Client: The target is a bacterial maltose/galactoside acetyltransferase: MDDQDARARAGLLFDAAWPPYRTLKARAHDLCRRYNALDELDPARAEILPQLFAGLGPEAYVRGPLYVNCGFHTTIGARFFANFNLTLLDDVPVTIGDDVQLGPGVTIAAGTHPLLASERRHLTYPDGHTGGAEYGDPVVIEDRVWLGANVTVMPGVTIGHDAVVGAGSLVTHDVPAGWLVFGTPARPIREITEADSVHSPTSAVYGRLNSQRRPAGADGH

The starting nanobody, numbered sequentially, is: QVQLVESGGGLVQAGDSLRLSCAASGLTFSKYRMGWFRQAPGREREFVASISRNGLIYYGTDSVKGRFAISRDNAKNTMYLQMNSLKPEDTAVYYCAAFLRRYGEPPEEYWGQGTQVTVSS

Folding the sequences together gives this model.
């Protein structure tokens, strides 16, 4: 029969209850449960994250609790930070860049279901399993994005590099790079510029960092 | 009035290369994930490769990975499939597709008419 994972990656309707997924998702859920049961400073926590995700760059920090549906569709760059209660529904691919930070309670949902109720009905397949159709569109969160507390990212959204999404926002459309956006649904508010700098010319910390380094922000700029 | 028009198909011998093009009109090309699919006689349509708006590439099977390369040129509203080291089992009609999935809106999915690729042994 058709490889339902290839269909999911293609953007086609797929069987989310496809029997091989049962085992793969159960593994992801078990890894999350183990992660969430470990003390924050326990070195064993760091060993779980690379097993969970399809790709994970160095120096990730996930405070937890962490809830990931698949894991095998998610790749994450270097120096990822996630605060409390990340929910990641990666039934289709999710790509997260370098230096991304997530506030508490962020939800990223790449999968969705048909709007017509009749199309959400479960079918019985020849091998006896039952399941309904799912689809989705990949979510992309580019480098140095900050998602505020309780942001929800919907399927098919690209959040451009250096963007900031305000707390409580529902992101249903692409976010332009370098912009501040917020709302339900989120709307572009304005570009982030040097006028947003919080540096003080008289701050000893700011003065030392400026004189020895390139402008503030993620390393490299 | 969305139109996706494939070109570049033809008859070649095993080991040859072909480059398929998909010219898109009637849509804002840069908003869409683009994909190549193929269908051999008597078989279901098979996912070959797709490329996101951001240039991220997904392949349908390992059998085409490393031999086929998908790309897009948003300035020309065109997607490409470079097919190298062609085998008789690559013989199919190749279809271009465009997808846009937005929360709360009907999903968009458009298909071209297909272009025949025939690889003789």
């Amino acid at each position: 029969m058709d490889d339902q994972d290839a269909r999911a990656r293609a953007g086609l309707l797929f069987d989310a209850a496809w029997p091989p997924y049962r085992t793969l998702k159960a593994r992801a859920h078990d890894l999350c449960r183990r992660y969430n049961a470990l003390d924050e400073l326990d070195p064993a926590r760091a060993e779980i994250l690379p097993q969970l995700f399809a790709g994970l760059g160095p120096e990730a920090y996930v405070r937890g609790p962490l809830y990931v549906n698949c894991g095998f569709h998610t790749t994450i760059g270097a120096r990822f930070f996630a605060n409390f209660n990340l929910t990641l529904l990666d039934d289709v691919p999710v790509t997260i860049g370098d230096d991304v930070q997530l506030g508490p309670g962020v939800t990223i949902a790449a999968g969705t279901h048909p709007l017509l109720a009749s199309e959400r009905r479960h079918l019985t397949y020849p091998d006896g399993h039952t399941g309904g159709a799912e689809y989705g569109d990949p979510v992309v969160i580019e480098d140095r994005v900050w998602l505020g507390a309780n942001v929800t990212v919907m399927p098919g959204v690209t959040i451009g590099h250096d963007a900031v999404v305000g707390a409580g926002s529902l992101v249903t459309h692409d976010v332009p790079a370098g912009w501040l956006v917020f709302g339900t649904p989120a709307r572009p508010i304005r570009e982030i510029t040097e006028a947003d700098s919080v540096h003080s010319p008289t701050s000893a910390v700011y003065g030392r960092l400026n004189s020895q380094r390139r402008p503030a922000g993620a390393d490299g700029h | 009035q969305v139109q996706l028009v494939e070109s570049g198909g033809g008859l070649v011998q095993a080991g040859d290369s072909l480059r398929l093009s998909c010219a898109a009109s009637g849509l804002t090309f840069s908003k869409y994930r683009m994909g190549w699919f193929r269908q051999a006689p008597g078989r279901e349509r098979e996912f070959v490769a797709s490329i996101s708006r951001n240039g991220l590439i997904y392949y349908g099977t390992d059998s085409v990975k490393g031999r086929f390369a998908i790309s897009r040129d948003n300035a020309k509203n065109t997607m490409y499939l470079q097919m190298n080291s062609l085998k008789p089992e690559d013989t199919a009609v190749y279809y271009c597709a465009a997808f846009l999935r937005r929360y709360g809106e009907p999903p968009e999915e458009y298909w071209g008419q297909g272009t025949q690729v025939t690889v003789s042994s």

Consultant: Every structure and outcome here is a prediction, with no measured affinity behind it.

Client: What do R to W at position 33 and R to N at position 102 do?

Consultant: Computed binding goes down sharply. In CDR1, R33 forms a salt bridge with target D137 and hydrogen-bonds to the target's A10 backbone, while R102 only grazes target H173. Losing the bridge may matter, but the variant has no reliable modelled placement.

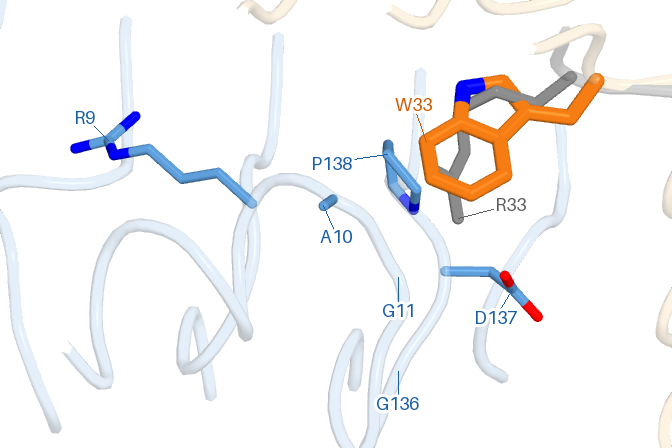
R to W at position 33 near A10 and D137, with the old side chain gray, the new orange and target residues blue. These views use one predicted model apiece and draw its polar contacts as dashes; some don't hold up in repeat predictions, and the text doesn't count them.

Client: And N to S at position 54, with Y to L at position 103?

Consultant: The pair is predicted to weaken binding greatly, again leaving no trustworthy placement. N54 in CDR2 hydrogen-bonds to target T158, and Y103 in CDR3 rests against target M154 and T172. Smaller replacements may fall short of these partners.

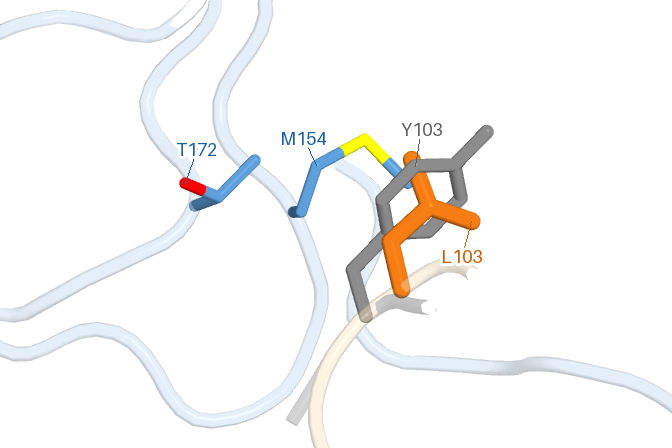
Y to L at position 103, with target M154 and T172.

Client: What about K to T at position 31 and R to F at position 101?

Consultant: Computed binding goes up, and both mutations enter the baseline. Position 31 has no lasting contact either way. In CDR3, F101 gives up arginine's hydrogen bond to target G11, keeps target Y135 and D137, and adds T112 and P155. A flat ring seems to suit this patch.

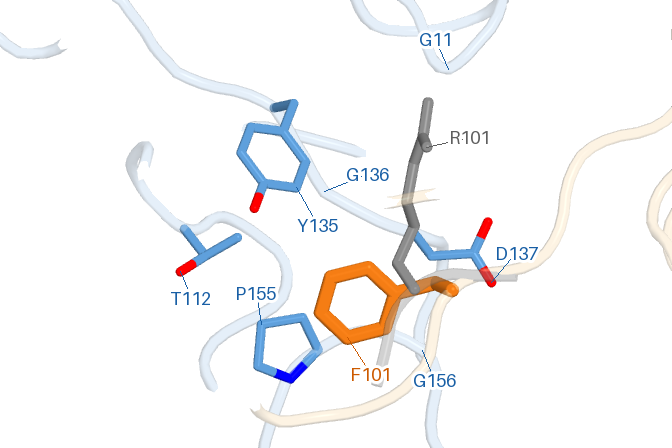
R to F at position 101, with target T112, Y135 and P155.

Client: Suppose we make F to R at position 101 alone?

Consultant: That is computed to be unfavorable. The bond to target G11 returns, but the contacts with T112 and P155 go. Since binder T31 stays, this isolates the benefit of phenylalanine.

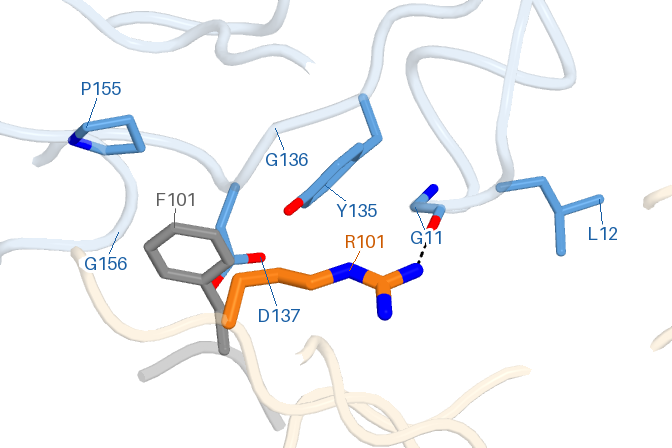
F to R at position 101, with target G11, Y135 and D137.

Client: And that mutation with G to L at position 104 and P to L at position 107?

Consultant: Computed binding drops steeply. R101 gains a salt bridge to target D137, but binder R53 loses its own. The ring's packing disappears, as does P107's contact with target Y135. The cost cannot be assigned to any single CDR3 mutation.

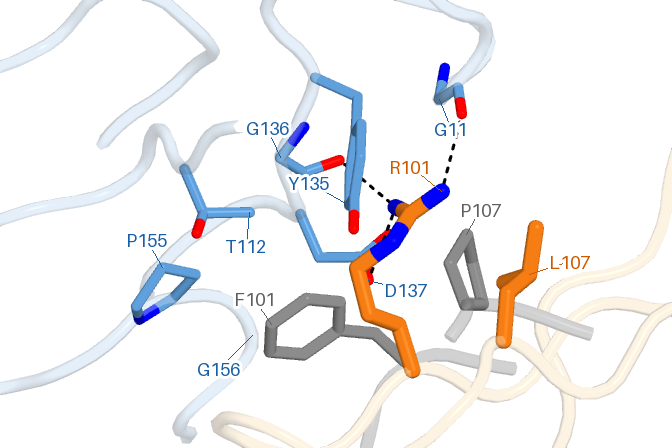
F to R at position 101 and P to L at position 107, with target Y135 and D137.

Client: How about L to V at position 56, Y to V at position 58 and E to K at position 105?

Consultant: They are predicted to weaken binding. In CDR2, V56 keeps target T95 and adds V140, but V58 holds only target P93, losing P138. Tyrosine's broad ring probably spans those prolines better. Position 105 stays peripheral.

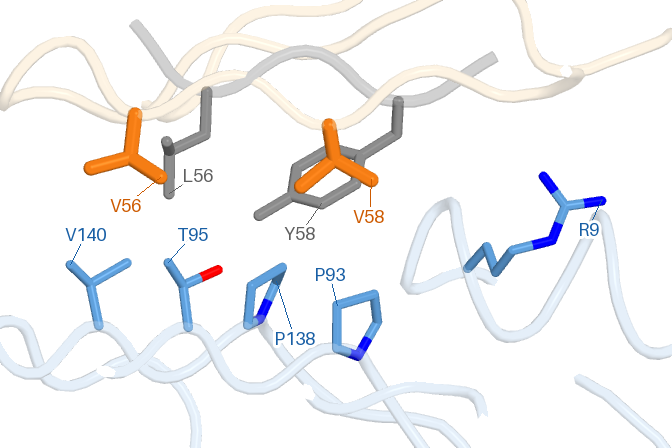
Y to V at position 58 and L to V at position 56, with target P93, T95 and P138.

Client: What of S to T at position 50, L to N at position 56 and P to H at position 106?

Consultant: Computed binding goes down. T50 gains contact with target A10, but polar N56 only brushes target T95, where leucine sits snugly. Binder Y59 also loses its backbone hydrogen bond to target R9. Either loss could contribute; position 106 makes no lasting contact.

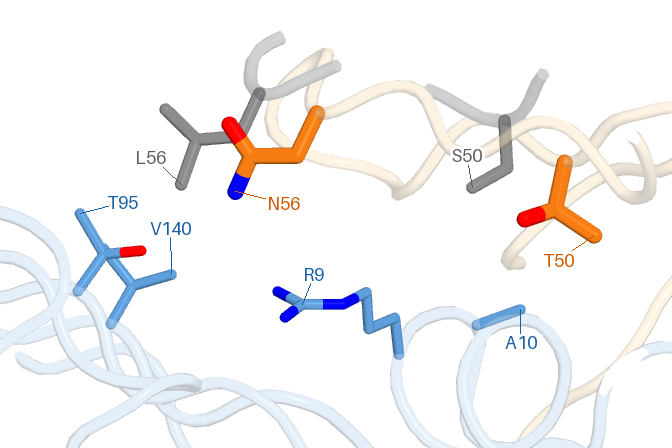
L to N at position 56 and S to T at position 50, with target A10 and T95.

Client: And S to G at position 50, with G to T at position 104?

Consultant: This round is computed to be strongly unfavorable. G50 loses a faint contact with target R9, while T104 reaches target T172. Binder Y58 trades target P138 for R9 and A10, so the cost may come from rearranged neighbours.

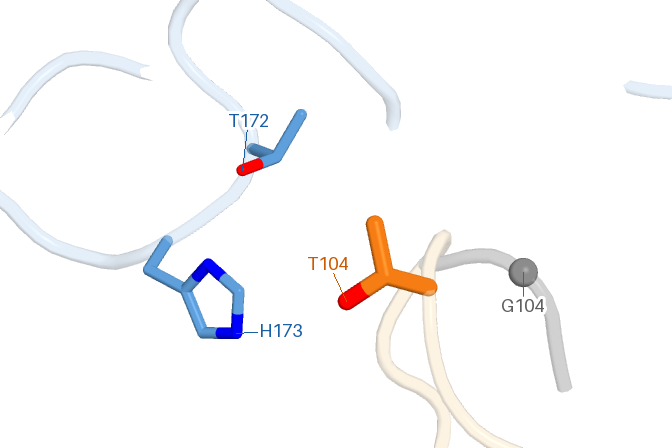
G to T at position 104, with target T172 and H173.

Client: What does G to L at position 104 do alone?

Consultant: It is predicted to strengthen binding and joins the baseline. Like glycine, leucine only skims target L115. Binder F101 gains target G136 while binder F99 loses target L12, so the contacts offer no clear explanation. Its earlier appearance shows that a losing combination can hide a useful mutation.

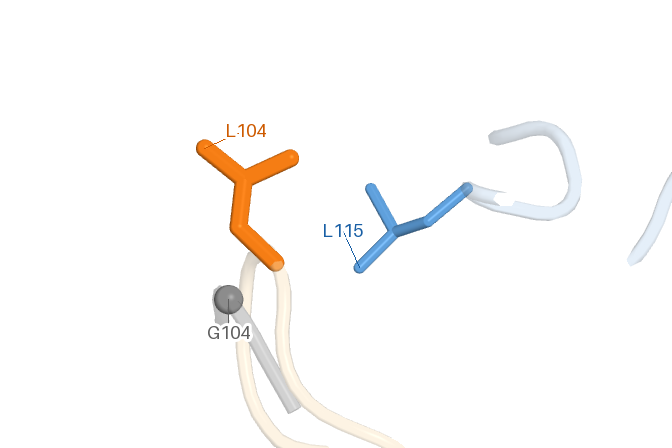
G to L at position 104, with target L115.

Client: And R to H at position 33?

Consultant: Computed binding falls far below the baseline. Histidine hydrogen-bonds to target D137 but loses the salt bridge and the bond to the target's A10 backbone. Shorter and mostly neutral, it is probably a poorer partner for that acid.

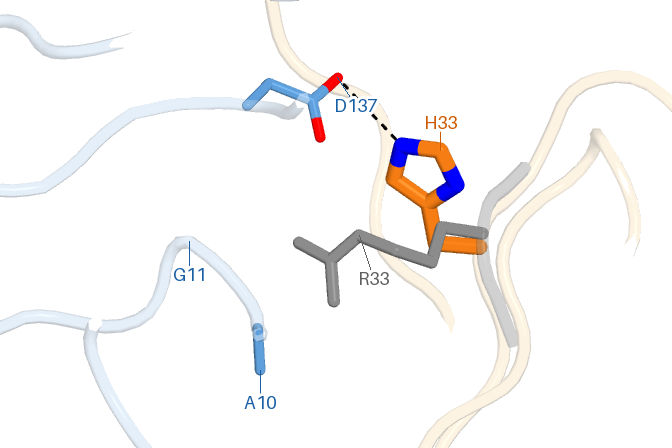
R to H at position 33, with target A10 and D137.

Client: How about R to K at position 53, F to R at position 99 and E to K at position 108?

Consultant: Computed binding is essentially unchanged, so the baseline stays. In CDR2, K53 keeps arginine's bonds to target G156 and D174 but loses D137 and T158. In CDR3, where F99 hardly reaches target A10, R99 hydrogen-bonds to the target's G11 backbone, perhaps compensating. Position 108 has no stable partner.

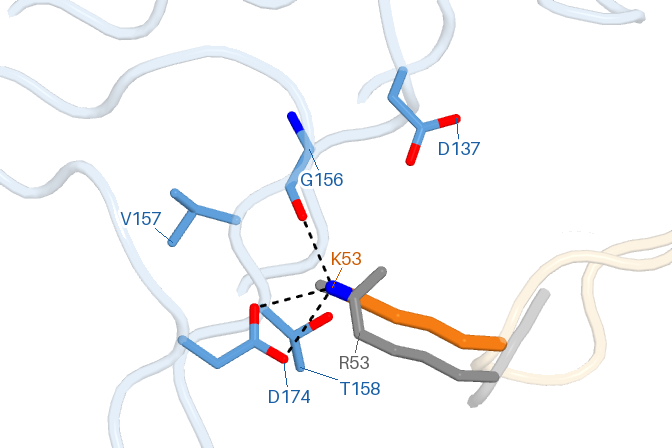
R to K at position 53, with target G156, T158 and D174.

Client: What about L to F at position 104?

Consultant: It is computed to be unfavorable. Both side chains only graze target L115, so the contacts don't explain the preference.

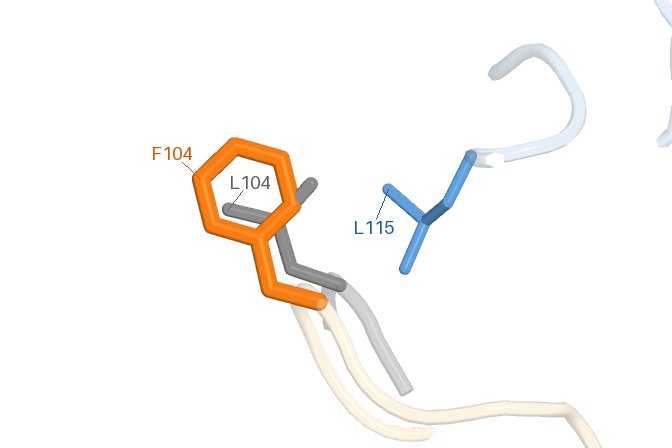
L to F at position 104, with target L115.

Client: And L to K at position 56, with E to K at position 108?

Consultant: Together they are predicted to weaken binding. K56 keeps target T95 and adds V140, and position 108 remains unengaged, but binder R53 loses its hydrogen bond to target T158. A charge may sit poorly on this uncharged patch.

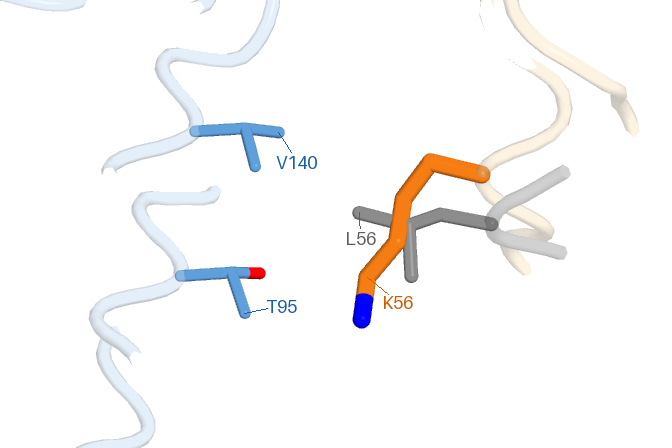
L to K at position 56, with target T95 and V140.

Client: What happens with R to G at position 33, R to K at position 53 and F to R at position 99?

Consultant: Computed binding goes up, and all three join the baseline. The nanobody shifts, and G33 gives up arginine's bonds to target A10 and D137. R99 now forms the salt bridge to target D137 and hydrogen-bonds to the G11 and G136 backbones. K53 holds target G156 and D174. With R33 present in the earlier round, R99 lacks that bridge, so glycine plausibly makes room for it, though that round also differs at position 108.

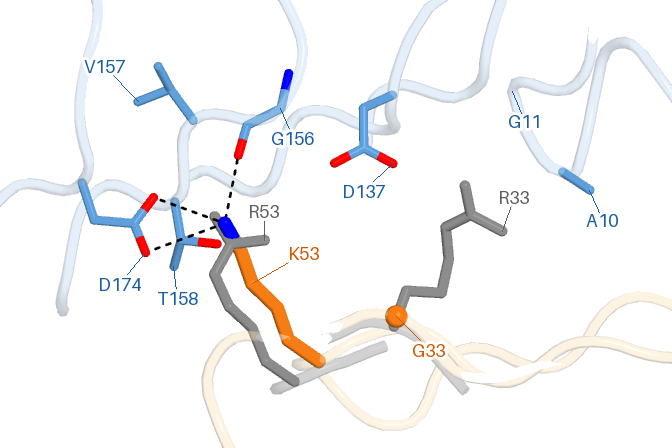
R to K at position 53 and R to G at position 33, with target A10, D137 and D174.

Client: And L to D at position 56, with R to N at position 99?

Consultant: The pair is computed to be highly unfavorable. N99 loses the bridge to target D137 and the backbone bonds, merely brushing target G11. Position 56 is marginal before and after, making position 99 the likelier cause.

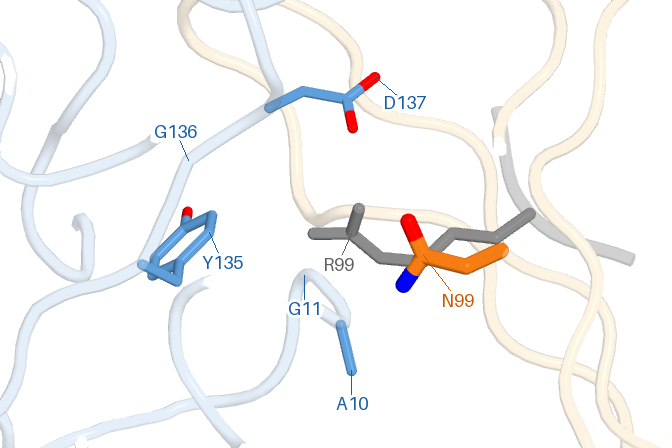
R to N at position 99, with target G11, G136 and D137.

Client: What of L to G at position 56 and F to L at position 101?

Consultant: Computed binding goes down a long way. L101 gains a backbone hydrogen bond to target D137 but misses T112 and P155, while G56 loses faint contacts with target T95 and V140. The missing ring probably matters, though glycine may also loosen CDR2.

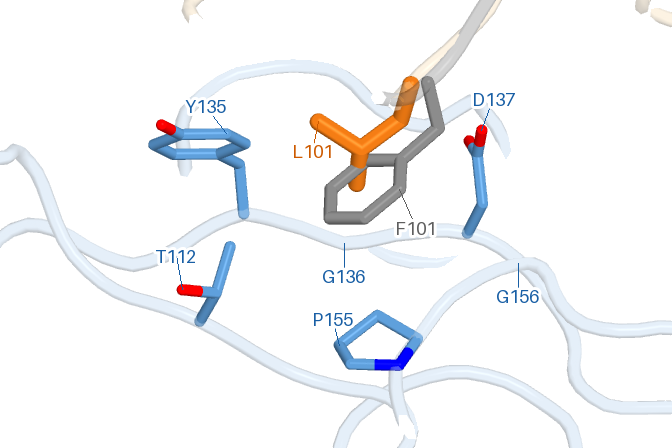
F to L at position 101, with target T112, D137 and P155.

Client: And R to T at position 99?

Consultant: This mutation alone is predicted to weaken binding greatly. Short, neutral threonine keeps none of the bonds to target G11, G136 or D137, suggesting that arginine's reach and charge are needed here.

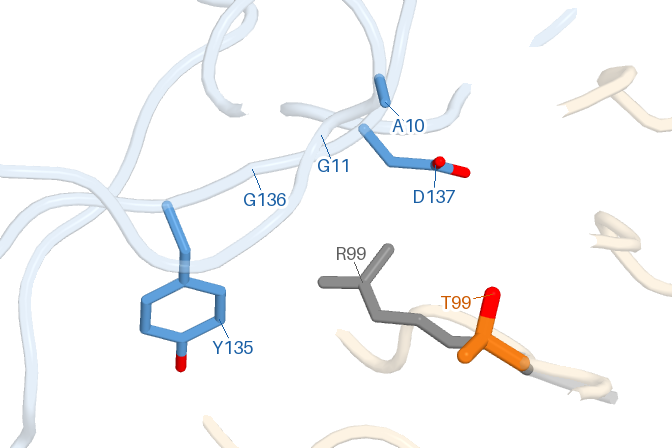
R to T at position 99, with target G11, G136 and D137.

Client: Which design comes out best?

Consultant: It carries T31, G33, K53, R99, F101 and L104, with a confidently modelled interface and computed binding far above the start: QVQLVESGGGLVQAGDSLRLSCAASGLTFSTYGMGWFRQAPGREREFVASISKNGLIYYGTDSVKGRFAISRDNAKNTMYLQMNSLKPEDTAVYYCAARLFRYLEPPEEYWGQGTQVTVSS

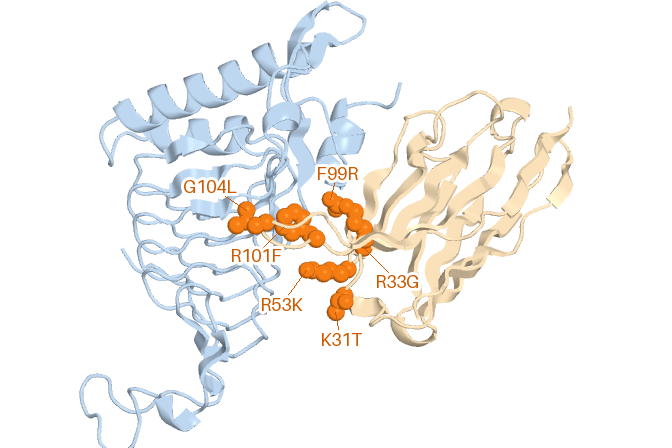
The final complex, with the target pale blue, the binder pale orange and side chains that differ from the start as orange spheres.

Client: So what does this target want from a binder?

Consultant: The predictions favor an arginine that pairs with target D137 and bonds to nearby backbone, best supplied from position 99 alongside G33. They also favor phenylalanine at 101, spanning target T112, Y135 and P155, and leucine at 104, for unclear reasons.

Around these, the best model keeps a positive side chain at 53 for target D174, N54 for target T158, Y58 against target P93 and P138, Y103 against target M154 and T172, and P107 against target Y135. These are only varied in combinations, so their individual worth is less certain. Framework F37 and F47, never varied, cover the target's nonpolar A6, A10 and L12.

The predictions argue against removing the arginine at target D137 without a replacement, trading the interface rings for smaller side chains and, more tentatively, making position 56 polar or charged.